# Substitutions in a Nanobody Facing a ParB-like Nuclease Domain

The target is a ParB-like nuclease domain-containing protein from Bacteria, and the binder is a nanobody; residues are numbered sequentially along each chain shown.

Target sequence: MDALASKPAVETWPVDRLRPYERNSRRHSAGQIEQIAASIRHWGWTMPILAADDGMVLAGHGRLAAGKLPGFTEVPVIVARGWTDQQKRAYVIADNRLTDASD

Starting binder sequence: QVQLQESGGGLVQAGGSLRLSCAASGNIDSDYFLGWYRQAPGKEREFVAGIGYRSIYYADSVKGRFTISRDNAKNTVYLQMNSLKPEDTAVYYCAALNVNTLTWYWGQGTQVTVSS

Predicted starting complex, target first:
Amino acid sequence: MDALASKPAVETWPVDRLRPYERNSRRHSAGQIEQIAASIRHWGWTMPILAADDGMVLAGHGRLAAGKLPGFTEVPVIVARGWTDQQKRAYVIADNRLTDASD
Amino acid sequence: QVQLQESGGGLVQAGGSLRLSCAASGNIDSDYFLGWYRQAPGKEREFVAGIGYRSIYYADSVKGRFTISRDNAKNTVYLQMNSLKPEDTAVYYCAALNVNTLTWYWGQGTQVTVSS
């Protein structure tokens, strides 16, 4: 039984443990990242980052970048434990398509 | 790719002022968050001030005394430090974060020493 049948819990990770997805098609400006950071400072971390067990970000690259800005040392993470490499790749592709459609 | 060079450090008496400059080479554009960090002996590097596209940030310990500014035409970031205190003594580093690659670029640092 892989971990997709069990909902992962939110964990708290140091920001430096996460790695950006190298082929992330969505690009951000520093201004956009600053807006995300301001939202987090105002409302808190309402959306955890989805990451693979090795720290690769599967969703939430903008929030990862915001977490690199001053005032953040840790971020909430959902870890896709038990996901196959194929499932991780499929998720990133699907997420990028939804992001592209909203541009 | 990005190279950063700080200048303007030195020895100053408490209450005095210094202005640090950080000249950037390479392609610094809207993809970068720029800032100043410092590291005192025996302490971890800490954030001092940052400047992005629209926002300016200060550590609580320097608010009201330090001012960060940016001249995009000269590709340079400045830190005006007023009302200096002995606890401001540190090596000051210019830093740039590419917000897409999450790569940090650091200068070599410039020493600021505030004597009482």

The structures and the outcomes below were all computed, and no experiment has yet tested any of them.

## 1. V99P

Binding verdict, V99P in the binder: much worse, by prediction. The best design so far remained the starting one.

Val99 sits in CDR3, where its side chain packed against Ala30 and Ile33 of the target. For the Pro99 mutant the model found no placement reliable enough to read contacts from. Proline restricts the backbone, so a likely reason is that the loop could no longer hold its shape.

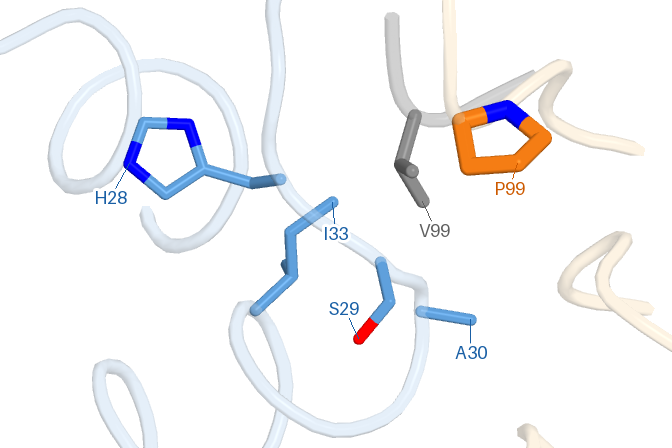
Close-up of V99P, with the old side chain in gray, the new one in orange and target residues, including Ala30 and Ile33, in blue. Only one of the repeated predictions is pictured each time, with dashes for its possible hydrogen bonds; the discussion ignores those that don't recur across predictions.

## 2. Y57L

The predicted binding outcome for Y57L, with the best design so far as the point of comparison, was a gain. The substitution was carried forward.

Position 57 lies in CDR2. Tyr57 had packed against the target's Glu34 and Arg41. Leu57 kept the contact with Arg41, gave up Glu34 and reached Pro70 instead. Nearby, the binder's Arg54 now packed against target Gly31. A plausible reason for the gain is that a purely hydrophobic side chain is better matched to Pro70 than to the charged Glu34.

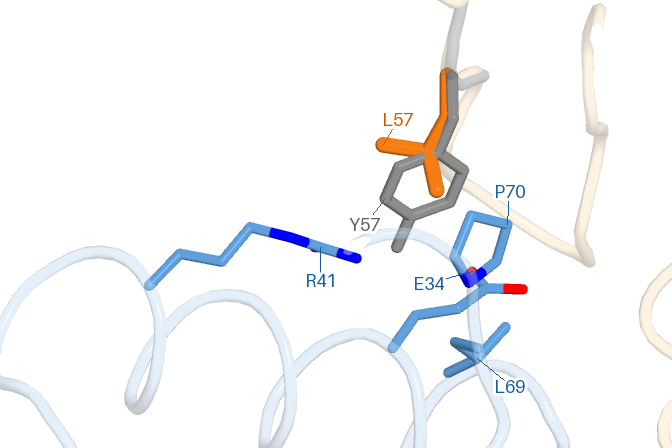
Close-up of Y57L beside target residues Glu34, Arg41 and Pro70.

## 3. N100Q

There was reason to expect, from the model, that N100Q made binding to the target stronger. The mutant became the best design so far.

Asn100, in CDR3, had packed against target Arg27 and His28, and its side chain formed a hydrogen bond to the backbone of His28. Gln100 kept that hydrogen bond but packed against Arg26 instead. Elsewhere, Tyr53 of the binder gained packing on Ala30, while Ser30 lost a backbone hydrogen bond with Ala30 and Phe33 lost its packing on Glu34. The longer side chain, still polar and uncharged, may simply have suited this stretch better, though the contacts changed in both directions.

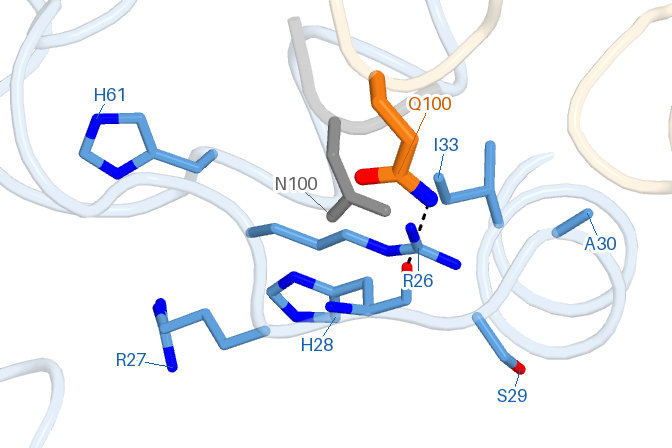
Close-up of N100Q near target residues Arg26, Arg27 and His28.

## 4. L102F

Binding verdict, L102F in the binder: worse, according to the model. The substitution was dropped.

Leu102, in CDR3, packed against the target's Pro20, Leu64, Ala65 and Lys68. Phe102 touched the same four residues, and two neighbors even gained contacts: Arg54 with Glu34, and Leu97 with Leu69. The contact list therefore does not explain the loss. One possibility is that the bulkier aromatic ring fitted less comfortably in a space that leucine already filled.

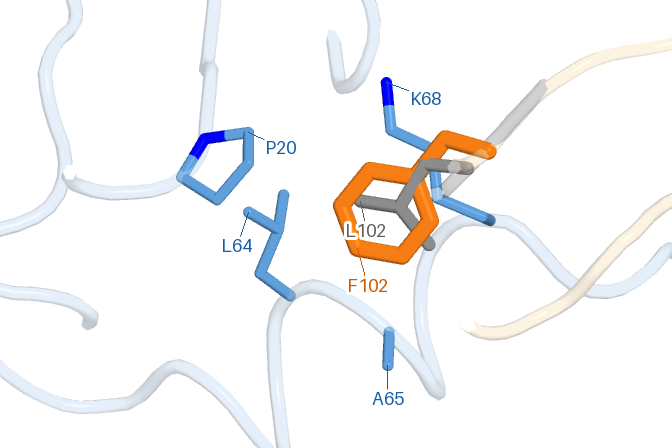
Close-up of L102F against target residues Pro20, Leu64, Ala65 and Lys68.

## 5. T103K

The predicted binding outcome for T103K, with the best design so far as the point of comparison, was a wash. The design was left unchanged.

Thr103 is also in CDR3, but it had no lasting contact with the target, and neither did Lys103. Adding a positive charge here made little predicted difference, presumably because the side chain had no partner on the target.

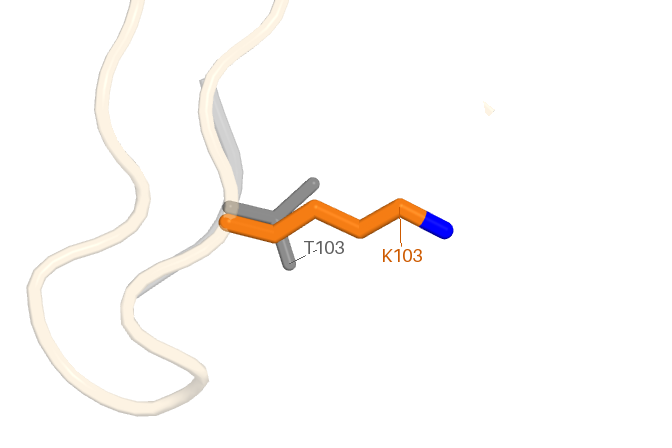
Close-up of T103K, where no target residue is close enough to be drawn.

## 6. R54S

There was reason to expect that R54S made binding to the target neither stronger nor weaker, as far as the model could tell. Arg54 stayed in the design.

Arg54, in CDR2, made a hydrogen bond to target Glu34 through its backbone. Ser54 kept that bond and added another to Glu34. Because the first bond does not come from the side chain, it could survive the exchange. The lost positive charge and the extra hydrogen bond may roughly have offset each other.

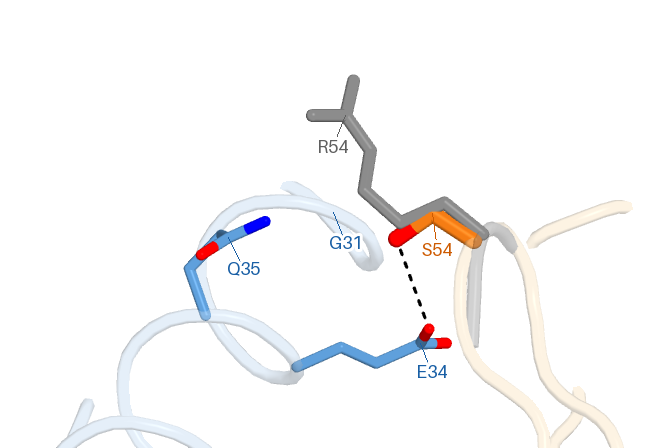
Close-up of R54S near target residues Gly31, Glu34 and Gln35.

## 7. Y53R + L57E + Q100N

Binding verdict, Y53R + L57E + Q100N in the binder: much worse, by prediction. None of the three was kept.

Two of these positions are in CDR2. Tyr53 packed against target Ala30 and Gly31 and hydrogen-bonded to Glu34 through its backbone, while Leu57 packed against Arg41 and Pro70. The third, Gln100 in CDR3, packed against Arg26 and hydrogen-bonded to the backbone of His28. The model gave no dependable placement for the mutant, so its contacts cannot be compared. Putting charge at two positions that had packed against the target is a plausible cause, but the trial cannot separate the three substitutions.

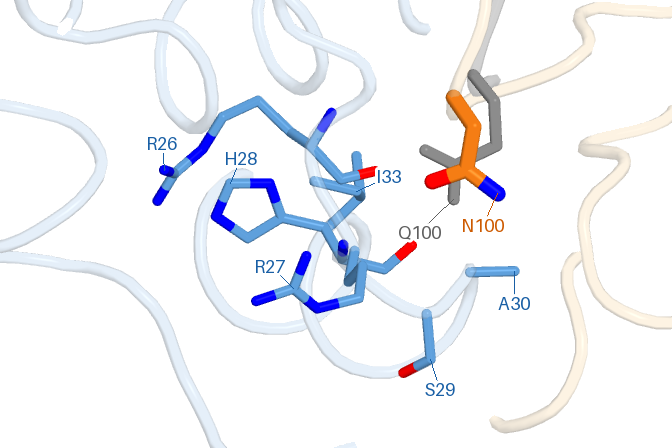
Close-up of Q100N, one of the three substitutions, near target residues Arg26, Arg27 and His28.

## 8. S55T

The predicted binding outcome for S55T, with the best design so far as the point of comparison, was a wash. Ser55 was retained.

Ser55, in CDR2, was closely tied to target Glu34: it made a hydrogen bond through its backbone, made a second hydrogen bond, and packed against the same residue. Thr55 reproduced all three contacts. Threonine also carries a hydroxyl group, which probably explains why so little changed.

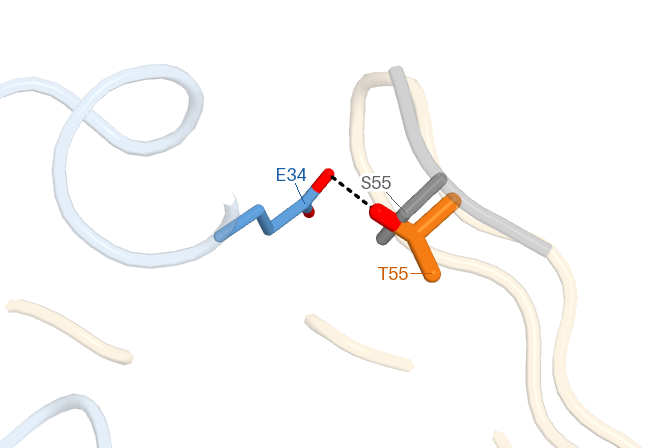
Close-up of S55T beside target residue Glu34.

## 9. V99T

There was reason to expect that V99T made binding to the target neither stronger nor weaker, on the model's reading. Val99 stayed.

Val99 packed against target Ala30 and Ile33. Thr99 made only light contact with those two and with Ala65, while Arg54 of the binder gained packing on Glu34. Threonine is close to valine in size, which may be why this CDR3 position accepted it despite the looser contact.

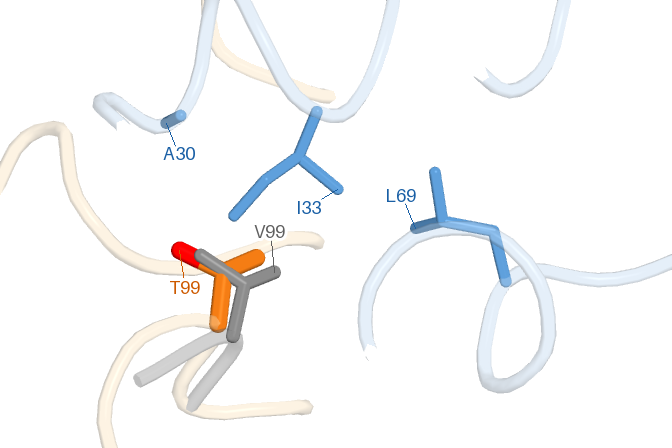
Close-up of V99T near target residues Ala30 and Ile33.

## 10. Y53D

Binding verdict, Y53D in the binder: worse, in the model's estimate. Tyr53 was kept.

In CDR2, Tyr53 packed against target Ala30 and Gly31, and its backbone hydrogen-bonded to Glu34. Asp53 kept only the hydrogen bond. The likely cost was the packing, since a short, charged side chain offers little to a surface such as Ala30.

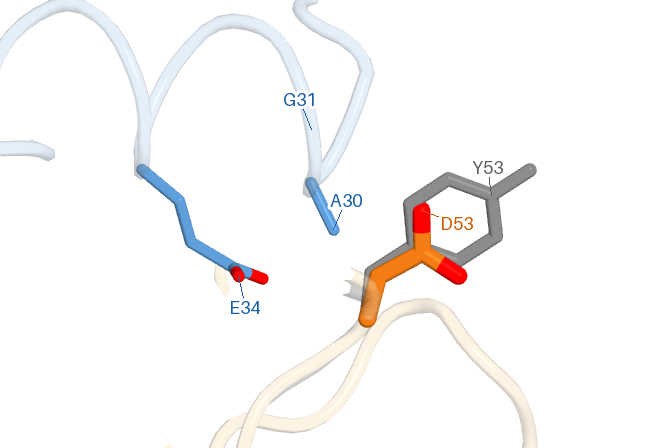
Close-up of Y53D near target residues Ala30, Gly31 and Glu34.

## 11. S55T + V99T + Q100E

The predicted binding outcome for S55T + V99T + Q100E, with the best design so far as the point of comparison, was a large loss. The design stayed as it was.

In CDR2, Thr55 again matched Ser55 in its contacts with target Glu34. In CDR3, Thr99 kept Ile33 but lost Ala30. Gln100 had packed against Arg26 and hydrogen-bonded to the backbone of His28; Glu100 gave up both and formed a salt bridge with Arg27. Trp104 also gained a hydrogen bond to the backbone of Lys68. S55T and V99T had each looked neutral alone, so suspicion falls on Q100E, although it was not tested by itself. If so, the new salt bridge did not make up for the lost contacts.

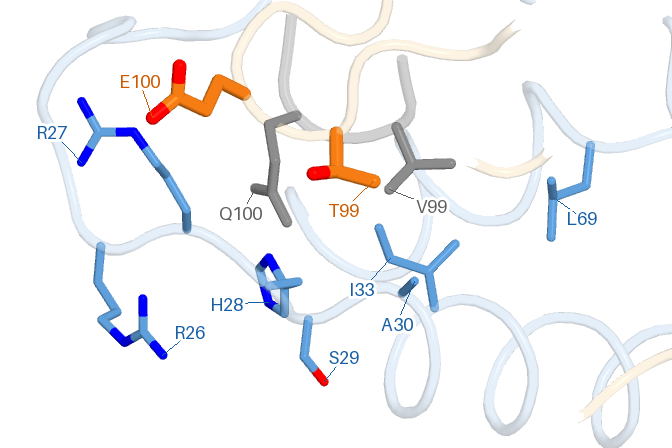
Close-up of V99T and Q100E near target residues Arg26, Arg27, His28 and Ile33.

## 12. R54F + S55T + V99T

There was reason to expect that R54F + S55T + V99T made binding to the target neither stronger nor weaker, in the model's view. The design was not changed.

Phe54 kept the backbone hydrogen bond to target Glu34 that Arg54 had made, and its ring packed against Gly31, Glu34 and Gln35. Thr55 held every contact Ser55 had with Glu34, while Thr99 only grazed Ala30, Ile33 and Ala65, where Val99 had packed. The added aromatic packing in CDR2 may have balanced the looser fit in CDR3. The result also shows that S55T and V99T could sit together without a predicted penalty in this setting.

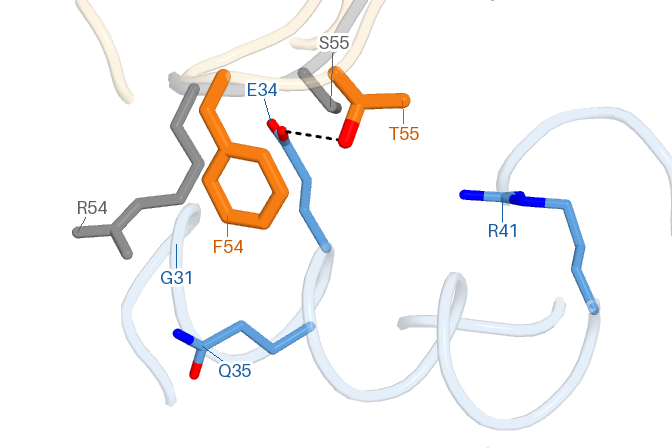
Close-up of R54F and S55T near target residues Gly31, Glu34 and Gln35.

## 13. Y53V + T103K + W104E

Binding verdict, Y53V + T103K + W104E in the binder: improved, by prediction. All three substitutions were carried forward.

Val53, in CDR2, kept the packing on target Ala30 and the backbone hydrogen bond to Glu34, but lost Gly31. Arg54 beside it gained packing on Gln35. In CDR3, Lys103 still had no steady contact. Trp104 had only brushed Lys68, and Glu104 came close to Asp16, which has the same negative charge and would not be expected to help. T103K had been neutral alone, so the gain more likely involved Y53V, W104E or the combination. The contacts do not settle which.

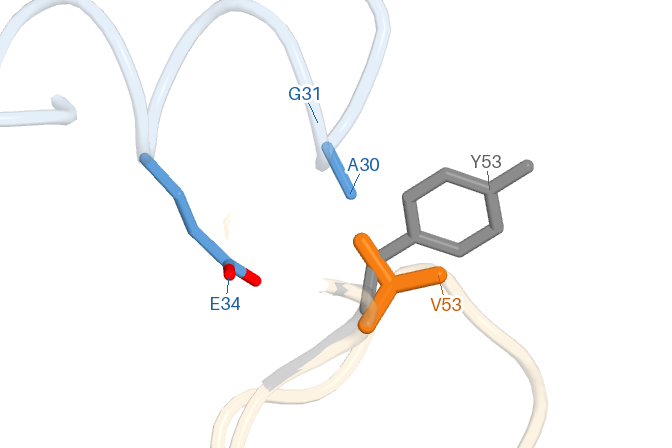
Close-up of Y53V, one of the three substitutions, near target residues Ala30, Gly31 and Glu34.

## 14. V53N + S55N + L102I

The predicted binding outcome for V53N + S55N + L102I, with the best design so far as the point of comparison, was a large loss. The three were discarded.

In CDR2, Asn53 kept Val53's packing on target Ala30 and its backbone hydrogen bond to Glu34, and Asn55 kept both of Ser55's hydrogen bonds to Glu34. In CDR3, Ile102 touched the same residues as Leu102: Pro20, Leu64, Ala65 and Lys68. The only recorded loss was Leu57's packing on Arg41. That seems too small to account for the result, and the trial does not show which substitution was responsible.

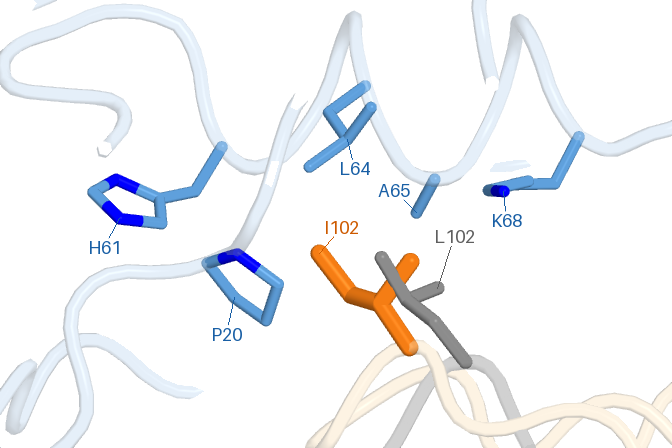
Close-up of L102I, one of the three substitutions, near target residues Pro20, Leu64, Ala65 and Lys68.

## 15. F33M + V99N + E104G

There was reason to expect that F33M + V99N + E104G made binding to the target much weaker, according to the model. The design was left alone.

Phe33, in CDR1, packed against target Leu69 and Pro70. In CDR3, Val99 packed against Ala30 and Ile33, and Glu104 sat near the like-charged Asp16. No trustworthy placement emerged for the mutant, so its contacts are unknown. Losing the aromatic ring at position 33 may have contributed, but the three effects cannot be separated.

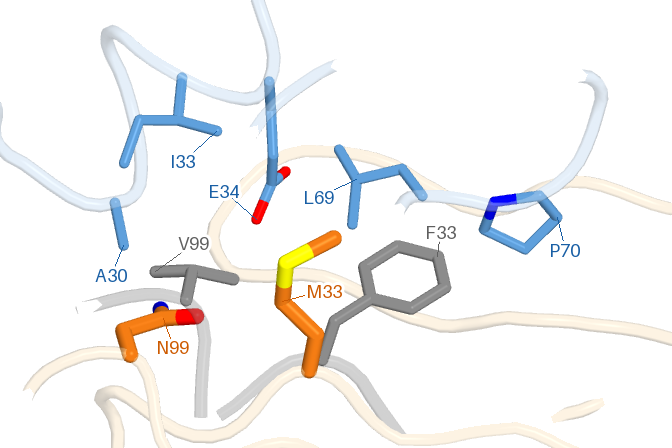
Close-up of F33M and V99N, laid onto the earlier design's pose, near target residues Ala30, Ile33, Leu69 and Pro70.

## 16. F33L + S55I + L97V

Binding verdict, F33L + S55I + L97V in the binder: much worse, by prediction. None was adopted.

Phe33 in CDR1 packed against target Leu69 and Pro70, Ser55 in CDR2 made two hydrogen bonds to Glu34, and Leu97 in CDR3 packed against Lys68 and Leu69. Again the model offered no placement firm enough to compare. Isoleucine has no hydroxyl group with which to replace serine's, which is one possible cause among three.

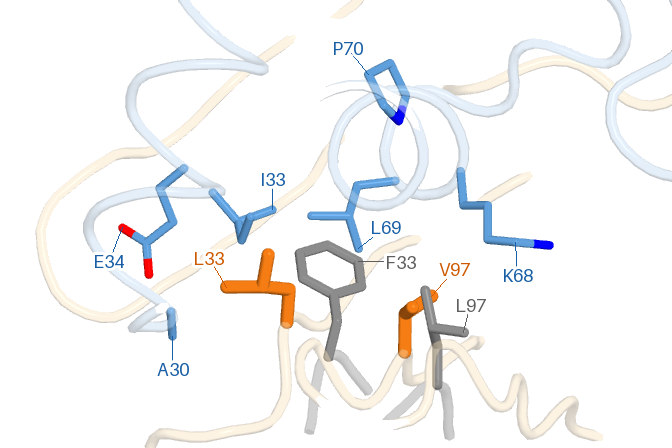
Close-up of F33L and L97V near target residues Lys68, Leu69 and Pro70.

## The overall best design

The best design overall was the one reached with Y53V + T103K + W104E, which also carried Y57L and N100Q. It was predicted to bind far better than the starting nanobody, with moderate confidence in its modelled interface.

Best binder sequence: QVQLQESGGGLVQAGGSLRLSCAASGNIDSDYFLGWYRQAPGKEREFVAGIGVRSILYADSVKGRFTISRDNAKNTVYLQMNSLKPEDTAVYYCAALNVQTLKEYWGQGTQVTVSS

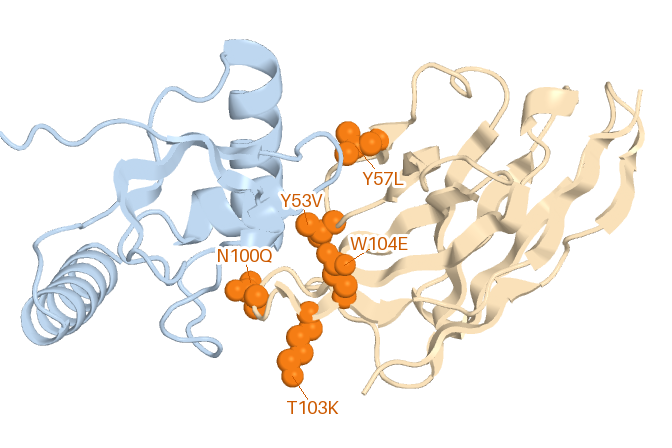
The whole complex, with the target in pale blue, the binder in pale orange and the side chains that differ from the start shown as orange spheres.

## What this target wants from a binder

The predictions favor hydrophobic side chains where the binder meets the target's nonpolar patches. Leu57 suited Arg41 and Pro70 better than tyrosine did. Leu102 was preferred to phenylalanine against Pro20, Leu64, Ala65 and Lys68; isoleucine there appeared only in a losing combination. Phe33 is best kept against Leu69 and Pro70, though both of its replacements were tested alongside other changes. Phe47, which packed against Pro70, and Leu97, against Lys68 and Leu69, look worth keeping, but the first was never varied and the second only in a group.

At position 53, a side chain that packs on Ala30 is favored over aspartate, and valine belonged to a winning set. Position 99 accepted valine or threonine but not proline. Near Glu34, position 55 is best served by a small residue with a hydroxyl group, serine or threonine, while position 54 tolerated arginine, serine and, in combination, phenylalanine.

Position 100 favors glutamine, which is neutral and long enough to pack on Arg26 while bonding to the backbone of His28. Glutamate there is best avoided, with some doubt, despite the basic residues nearby. Position 103 seems free to vary. Glu104 was part of the best design, but its closeness to Asp16 makes it a feature to question rather than copy.